A modelled three-helix minibinder on a flavodoxin-like domain

The most distinctive residue of this site is a lone tryptophan on the target, set in a strand at the edge of a largely greasy surface. The target is a flavodoxin domain-containing protein from Blautia, and the binder is a minibinder of 70 residues. Every structure and outcome described here is computed, not measured, so any effect on binding is a prediction by a model.

Target sequence: MIEAIIYESNTGFTEKYAQMLSKKLNLPSCPAGKMKKTFSPGIEVIYMGWICDKRIRGLEKAQKYLRIEAVITVGILSPTPGFIALLHQYNDLMDLPVFYLRGGIRREKLSISQKLILNLMAKKLAAPVKRGGLDSISNADYQVVDSILHSNSFVKEQNLEEFLFWYRTQTEVNPYNKPVI

The tryptophan is Trp50. Beside it run Ile51, Cys52 and Asp53, and beyond them a target helix presents Leu116, Ile117, Leu118, Leu120 and Met121. Charge frames this surface: Lys109, Lys124 and Arg131 are basic, while Asp53 and Asp141 are acidic. The starting binder lays three helices over the site, with nonpolar side chains towards the middle and charged ones nearer the rim.

Starting binder sequence: EESEYEEFAELLEAIAEEFEEQNSPAWKKARLFLKRILRLSREGNPEEFREAIREAIQFLLEAFPEEESE

Predicted structure:
Amino acid sequence: MIEAIIYESNTGFTEKYAQMLSKKLNLPSCPAGKMKKTFSPGIEVIYMGWICDKRIRGLEKAQKYLRIEAVITVGILSPTPGFIALLHQYNDLMDLPVFYLRGGIRREKLSISQKLILNLMAKKLAAPVKRGGLDSISNADYQVVDSILHSNSFVKEQNLEEFLFWYRTQTEVNPYNKPVI
Amino acid sequence: EESEYEEFAELLEAIAEEFEEQNSPAWKKARLFLKRILRLSREGNPEEFREAIREAIQFLLEAFPEEESE
Repeated sequence: MIEAIIYESNTGFTEKYAQMLSKKLNLPSCPAGKMKKTFSPGIEVIYMGWICDKRIRGLEKAQKYLRIEAVITVGILSPTPGFIALLHQYNDLMDLPVFYLRGGIRREKLSISQKLILNLMAKKLAAPVKRGGLDSISNADYQVVDSILHSNSFVKEQNLEEFLFWYRTQTEVNPYNKPVI
Repeated sequence: EESEYEEFAELLEAIAEEFEEQNSPAWKKARLFLKRILRLSREGNPEEFREAIREAIQFLLEAFPEEESE
């Protein structure tokens, strides 16, 4: 029985999703930094962590203290094919269900030097690729550039739907493998 | 004479080195991504070069906003 949502948030987007999920599931949410003061060891939880360098932050500490039943990770960019499998490998998740949500970018937190280097890289990706005539920008490059230049939040309640479908199949009274209707 | 890719990668390295003196953990790790970009700029594989740039952007977006809370 899942008793709580534990989260580690950097710029607030993971916390925002945790608050949404807490309300939908009627479960308490708790920052990972307070988990040992709030809960006994080994309780069953949903863990929500932001991602940096393919690592879900705070996950390893939480796994040592709690029983994690599912992982939700919050990132910035649209995932590439195979990204979930990469998360399983890099975070040693084995058979744990993993769900990826897009959070956002808080550009006001970036320094001038940080914006400079990001803008230079984005400009390089946005440059047309010429070969034998007409140029085009790859969709992968365009999506990266567009995501960092034109948006600061991708948080949507509908992004939780895949996780909610999984959660309902775990709590359904029908014990067979039938999906929730 | 040399590829625009190498000049671009060298510019990124110079920018990162200039700001690394502030002992920022994000900038120190950024240098690892930029070293890969520089190596790939010299090896002449355009798609790997662009992939390395996308990966560096992703890391920096993840790491930069967060400063240590200290």

This starting sequence is the first template, the design against which each new one is compared. An edit enters the template only when its design is predicted to improve on it.

The first design carries Glu62Thr, in the binder's third helix. Glu62 lies against the target's Ile51 and Cys52, and its side chain hydrogen-bonds to the backbone of Asp53. The edit is predicted to be strongly harmful, and the template stays as it is. Thr62 cannot be placed with confidence at the interface. Threonine is shorter and uncharged, so it probably cannot replace glutamate's reach to the Asp53 backbone.

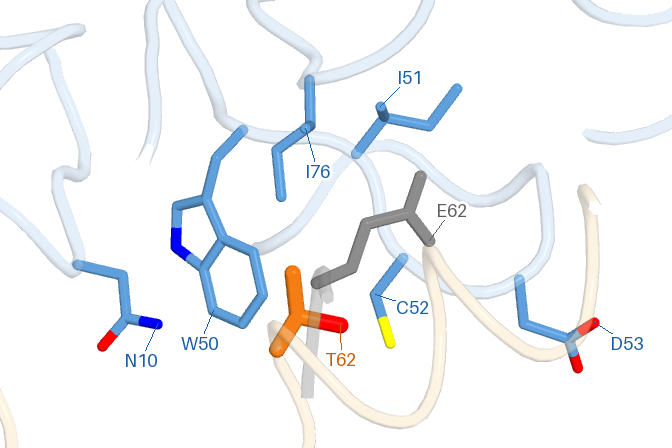
Close-up of Glu62Thr, with the old side chain gray, the new one orange and the target's residues, among them Trp50, Cys52 and Asp53, blue. The close-ups each come from a single predicted structure, whose polar contacts are dashed; the text counts only contacts that most of the models share.

The next design combines Ser3Glu and Phe8Met in the first helix with Trp27Tyr in the second. Ser3 has no lasting contact with the target, Phe8 rests against Lys124, and Trp27 covers Gln114. Together the edits are predicted to be harmful, and none is kept. Met8 moves to Leu120, Tyr27 loses its hold on the target, and Glu3 finds no partner. The smaller ring at position 27 may cover less of the surface, but the three effects cannot be separated.

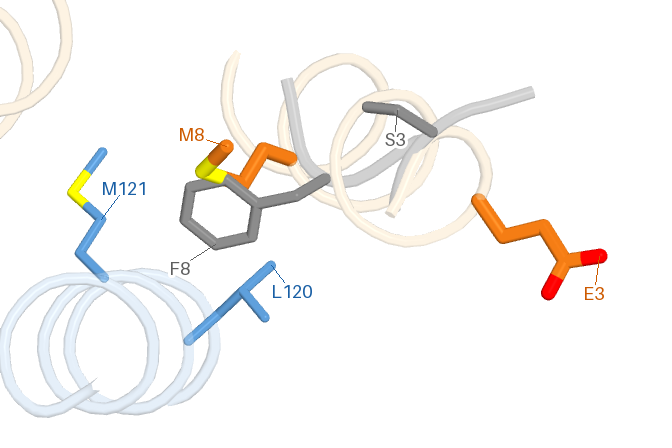
Close-up of Phe8Met and Ser3Glu near the target's Leu120 and Met121, with the old binder laid onto the new pose.

Glu18Val changes a first-helix residue that has no steady contact with the target. This edit is predicted to be helpful, and it joins the template. Val18 does not touch the target either. Elsewhere Arg54 gains a contact with Asp141, while Ile15 loses Ile117 and Phe64 loses Leu118. These shifts do not explain the gain, and its cause stays open.

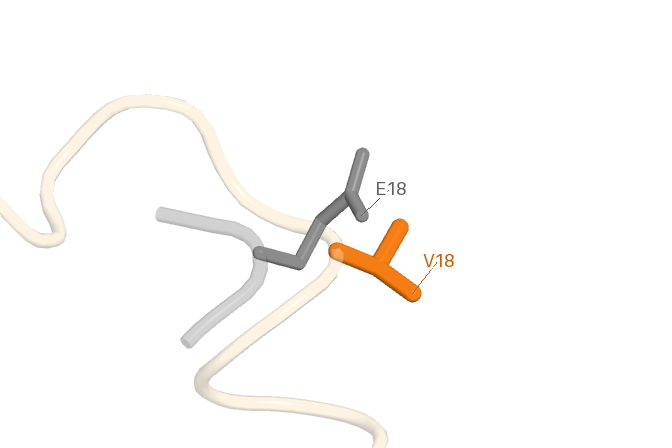
Close-up of Glu18Val, where no target residue is close enough to be drawn.

Glu4Arg reverses a charge near the start of the first helix, where Glu4 makes only slight contact with the target's Lys124. The prediction is strongly harmful, and the edit is dropped. Arg4 keeps no lasting contact, and Leu34 also loses Ile117. A positive side chain close to a lysine is probably repelled, where a glutamate would be attracted.

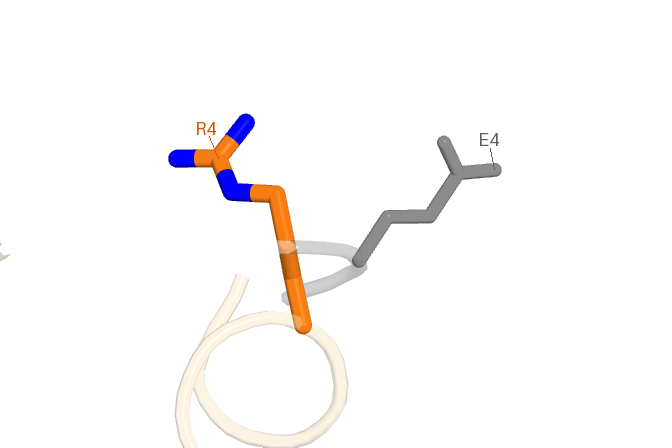
Close-up of Glu4Arg, where no target residue is close enough to be drawn.

Three neighbours in the third helix change together in the following design: Ile53Tyr, Phe64Leu and Pro65Ala. Ile53 sits on Met121 and Leu125, Phe64 on Gln114 and Ile117, and Pro65 on Thr11 and Leu110. As a set they are predicted to be strongly harmful, so the template does not change. None of the new side chains can be placed reliably. All three edits alter the size or shape of a nonpolar contact, but this design does not show which matters most.

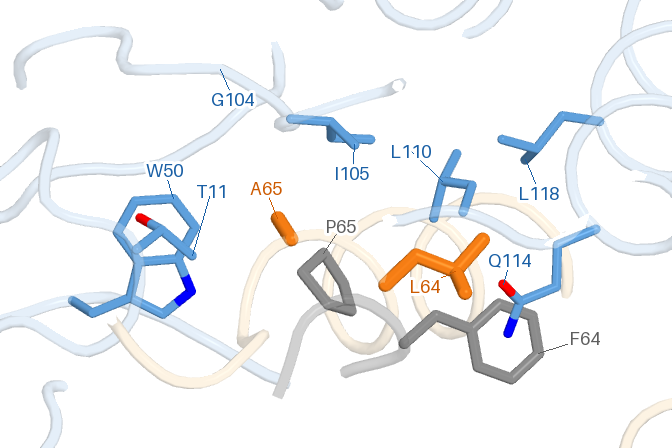
Close-up of Phe64Leu and Pro65Ala, with target residues including Thr11, Leu110 and Gln114.

Another set joins Lys29Arg in the second helix, Ile57Leu in the third and Ser69Gln in the tail. Lys29 forms a salt bridge with Asp53, Ile57 touches Met121, Val144 and Ile148, and Ser69 has no steady contact. The outcome is predicted to be strongly harmful, and the set is left out. Arg29 keeps the salt bridge, Leu57 even adds Leu118 and Leu125, and Gln69 stays free of the target. Some neighbouring contacts are lost, but the contacts as a whole do not account for so large a drop.

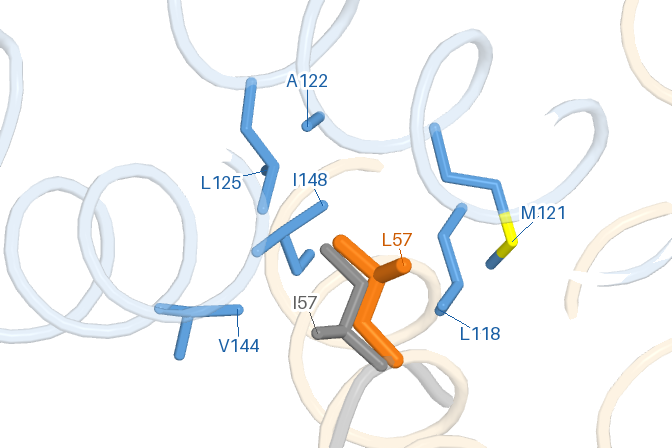
Close-up of Ile57Leu, with target residues including Met121, Leu125, Val144 and Ile148.

Gln58Leu, in the third helix, alters a residue that lies against Leu77 in a target loop. The edit is predicted to be harmful, and glutamine is retained. Leu58 still touches Leu77, though nearby Leu61 loses Ile76. That small change is a weak explanation, and the contacts offer no better one.

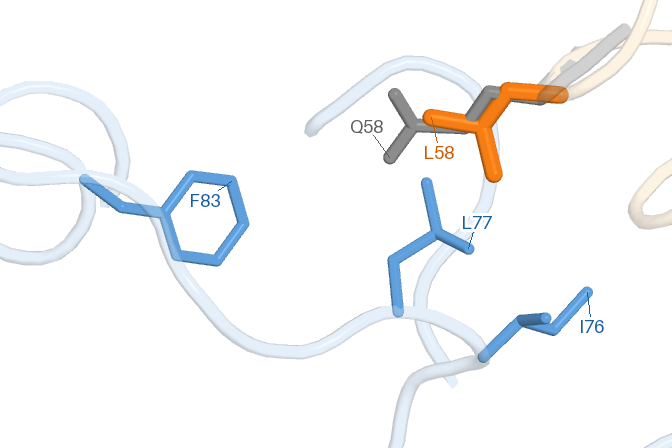
Close-up of Gln58Leu, with the target's Ile76, Leu77 and Phe83.

Pro46Val at the start of the third helix is tried with Glu68Ser and Ser69Gln in the tail. None of the three original residues has a lasting contact with the target. The combination is predicted to be helpful, and all three edits enter the template. Val46 now rests on Val129, the side chain of Ser68 hydrogen-bonds to the backbone of Lys109, and Gln69 remains without contact. A nonpolar valine plausibly suits Val129, but the gain belongs to the set and cannot be divided.

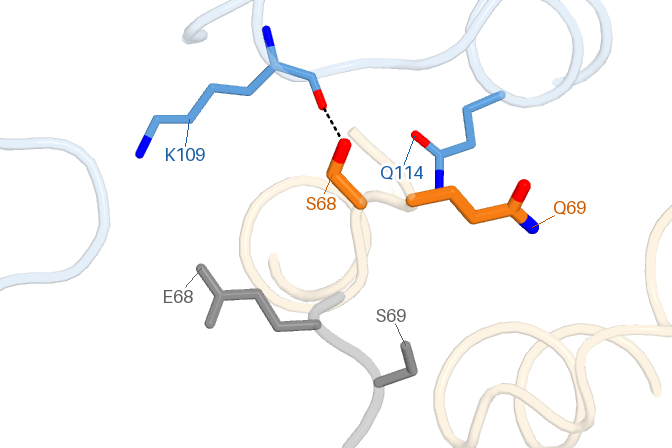
Close-up of Glu68Ser and Ser69Gln near the target's Lys109 and Gln114, with the old binder laid onto the new pose.

With those changes in place, the next design brings Leu11Phe in the first helix together with Glu47Lys and Phe64Leu in the third. Leu11 touches Leu120, Glu47 forms a salt bridge with Arg131, and Phe64 lies against Leu110, Gln114 and Ile117. This group is predicted to be strongly harmful and goes no further. No confident placement is found for any of the new side chains. Lysine puts a positive charge where a partner for Arg131 had been, which probably contributes, though the other edits may too.

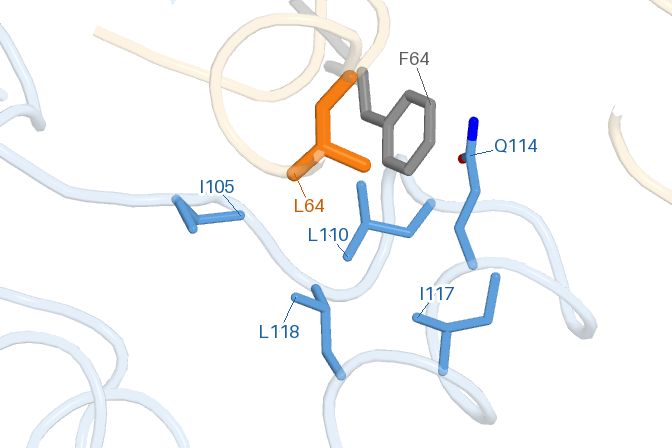
Close-up of Phe64Leu, with target residues including Leu110, Gln114 and Ile117.

Glu47Lys is then made alone, replacing the glutamate that pairs with Arg131. It is predicted to be strongly harmful by itself, and the template keeps Glu47. Lys47 has no lasting contact with the target; Arg50 also loses its contact with Asp141, and Leu60 loses Met121. Like charges repel, so the reversal beside Arg131 is the likely reason.

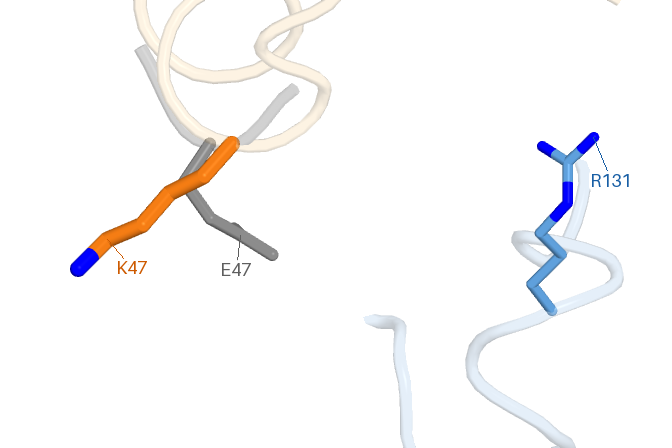
Close-up of Glu47Lys, with the target's Arg131.

Arg50Tyr removes a richly connected side chain of the third helix. Arg50 hydrogen-bonds to the backbone of Lys124, Leu125 and Ala127, forms a salt bridge with Asp141, and also touches Val129, all despite lying near the like charge of Arg131. The exchange is predicted to be harmful, and arginine stays. Tyr50 keeps contact with Lys124 and Leu125 only, while Glu47 loses its salt bridge with Arg131. Tyrosine carries no positive charge, so it likely cannot stand in for arginine opposite Asp141.

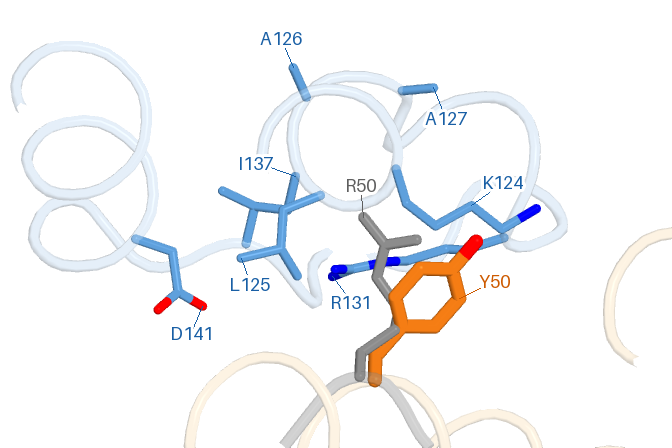
Close-up of Arg50Tyr, with target residues including Lys124, Leu125, Arg131 and Asp141.

Pro65Phe enlarges a residue near the end of the third helix, where Pro65 meets Thr11 and Leu110. It is predicted to be strongly harmful, and proline is kept. Phe65 reaches Ile105, Arg106 and Leu110, and its own backbone hydrogen-bonds to Asn10. The binder shifts as a whole, however, and at the far side Tyr5 loses Lys124 while Phe8 loses Leu120 and Met121. The ring is probably too bulky for the original placement.

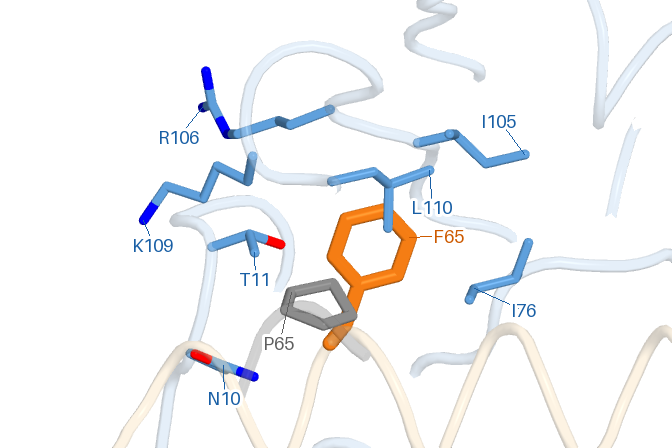
Close-up of Pro65Phe, with target residues including Asn10, Thr11, Ile105 and Leu110.

Phe64Glu places a charge where the aromatic ring of Phe64 touches Leu110, Gln114 and Ile117. The computed effect is strongly harmful, and the edit is not adopted. Glu64 turns up beside Asn10 and Trp50 instead, and Lys29 loses its salt bridge with Asp53. A charged side chain is a poor match for the leucine and isoleucine that the ring had covered, which probably explains the drop.

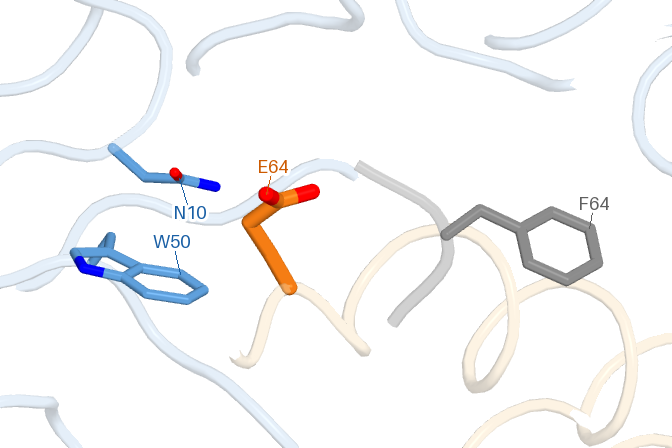
Close-up of Phe64Glu near the target's Asn10 and Trp50, with the old binder laid onto the new pose.

Phe49Leu trims another third-helix aromatic, one that rests on Lys124. This too is predicted to be strongly harmful, and the template still holds Phe49. Leu49 makes no lasting contact with the target, and Phe64 loses Ile117. The larger, aromatic side chain seems better able to cover the lysine than leucine is.

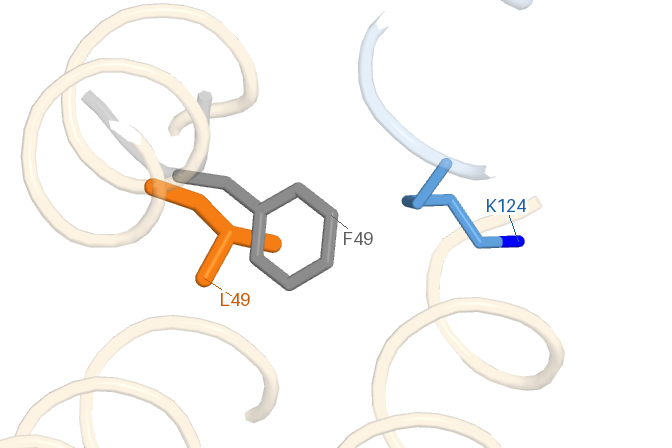
Close-up of Phe49Leu, with the target's Lys124.

Leu11Phe, Arg50Tyr and Phe64Leu come together in another design. In the template, Leu11 touches Leu120, Arg50 holds Asp141 and the nearby backbone, and Phe64 covers Leu110, Gln114 and Ile117. The trio is predicted to be strongly harmful, and nothing is carried forward. The model finds no dependable position for any of the new side chains. Arg50Tyr is already harmful alone, so it probably adds to the loss, but the shares of the three are unknown.

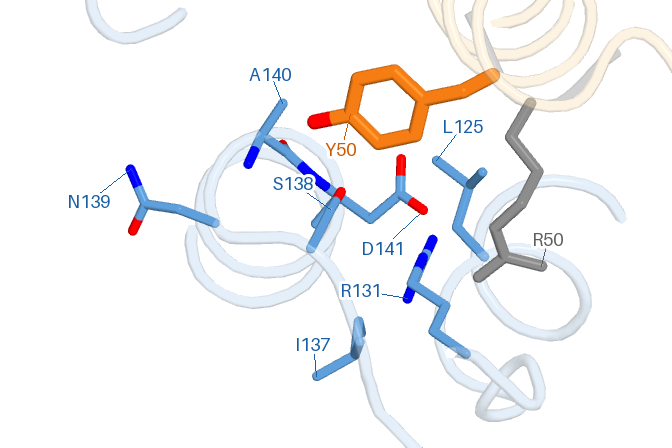
Close-up of Arg50Tyr, with the variant laid onto the earlier design's pose and target residues including Leu125, Arg131 and Asp141.

Three nonpolar residues change next: Leu12Ala and Ile15Val in the first helix, and Ile57Leu in the third. Leu12 touches Ile117, Leu120 and Met121; Ile15 touches Leu116; Ile57 touches Met121, Leu125, Val144 and Ile148. The result is predicted to be strongly harmful, so the template is unchanged. Ala12 loses its target contacts, Val15 moves to Ile117, and Leu57 keeps only Met121 and Ile148. Lost nonpolar cover is the likely cause, though no single edit can be blamed.

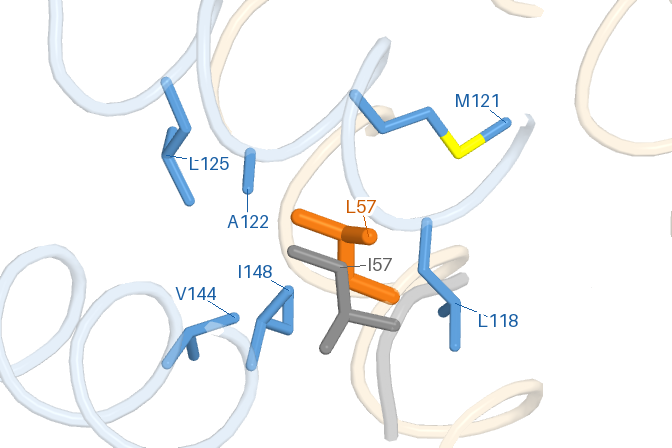
Close-up of Ile57Leu, with target residues including Met121, Leu125, Val144 and Ile148.

Phe64Leu now stands alone, replacing the ring that covers Leu110, Gln114 and Ile117. Even by itself it is predicted to be strongly harmful, and phenylalanine remains. Leu64 has only a faint contact with Gln114, the binder shifts, and Lys29 loses its salt bridge with Asp53. Leucine is nonpolar but smaller, so size and aromatic character probably both count here.

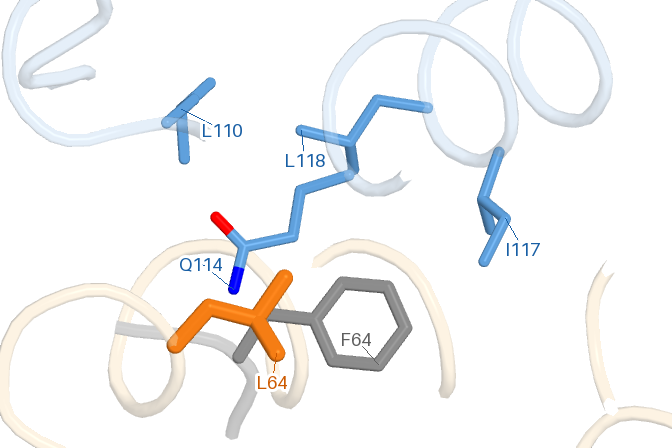
Close-up of Phe64Leu, with the target's Leu110, Gln114, Ile117 and Leu118.

Arg50Tyr, Ile57Leu and Phe64Leu, all in the third helix, form one more set. They replace the arginine that pairs with Asp141, the isoleucine over Met121, Leu125, Val144 and Ile148, and the ring over Leu110, Gln114 and Ile117. The set is predicted to be strongly harmful and is rejected. Tyr50 keeps Lys124 and Leu125, Leu57 keeps Met121 and Ile148, and Leu64 touches Leu110, Gln114 and Leu118. Losing both arginine's charge and the ring of Phe64 likely matters, since each of those edits is harmful alone.

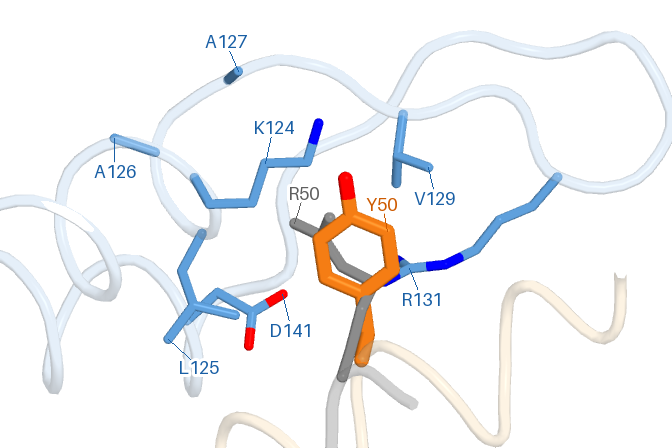
Close-up of Arg50Tyr, with target residues including Lys124, Leu125, Arg131 and Asp141.

The best design overall is therefore the template that holds Glu18Val, Pro46Val, Glu68Ser and Ser69Gln. It is predicted to be a large improvement on the starting binder.

Final binder sequence: EESEYEEFAELLEAIAEVFEEQNSPAWKKARLFLKRILRLSREGNVEEFREAIREAIQFLLEAFPEESQE

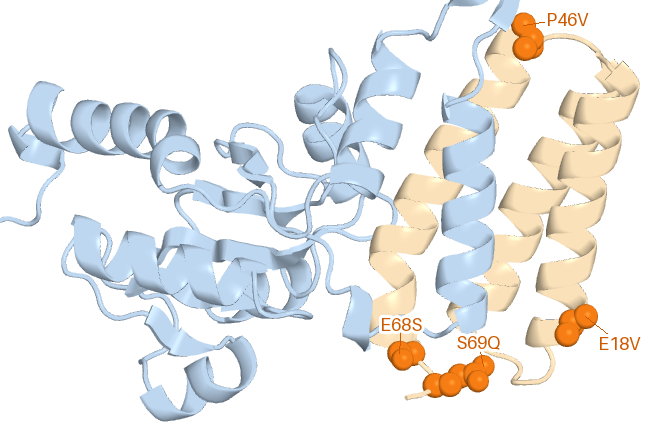
The whole final complex, with the target pale blue, the binder pale orange and the side chains that differ from the start shown as orange spheres.

For this target, the predictions favor a third helix that combines aromatic cover with well-placed charge. Position 64 calls for phenylalanine over Leu110, Gln114 and Ile117, since leucine and glutamate each fail there alone. Position 49 likewise favors phenylalanine, against Lys124. Acidic side chains suit positions 4 and 47, near Lys124 and Arg131, and a positive charge at either is best avoided. Arginine suits position 50, where it meets Asp141 and nearby backbone, and glutamate suits position 62, where it holds the backbone of Asp53. Proline is preferred to phenylalanine at 65, and glutamine to leucine at 58, although the contacts explain the latter poorly.

Other lessons are less certain. Nonpolar residues at 11, 12, 15, 53 and 57 cover the target's central helix and its surroundings, but their edits were tried only in combinations. Leucine at 57 appears in several strongly harmful sets without ever being tested alone. Valine at 46 and serine at 68 gain plausible contacts, yet their benefit is known only jointly with glutamine at 69. Valine at 18 helps without touching the target, a reminder that interface contacts do not explain every predicted gain.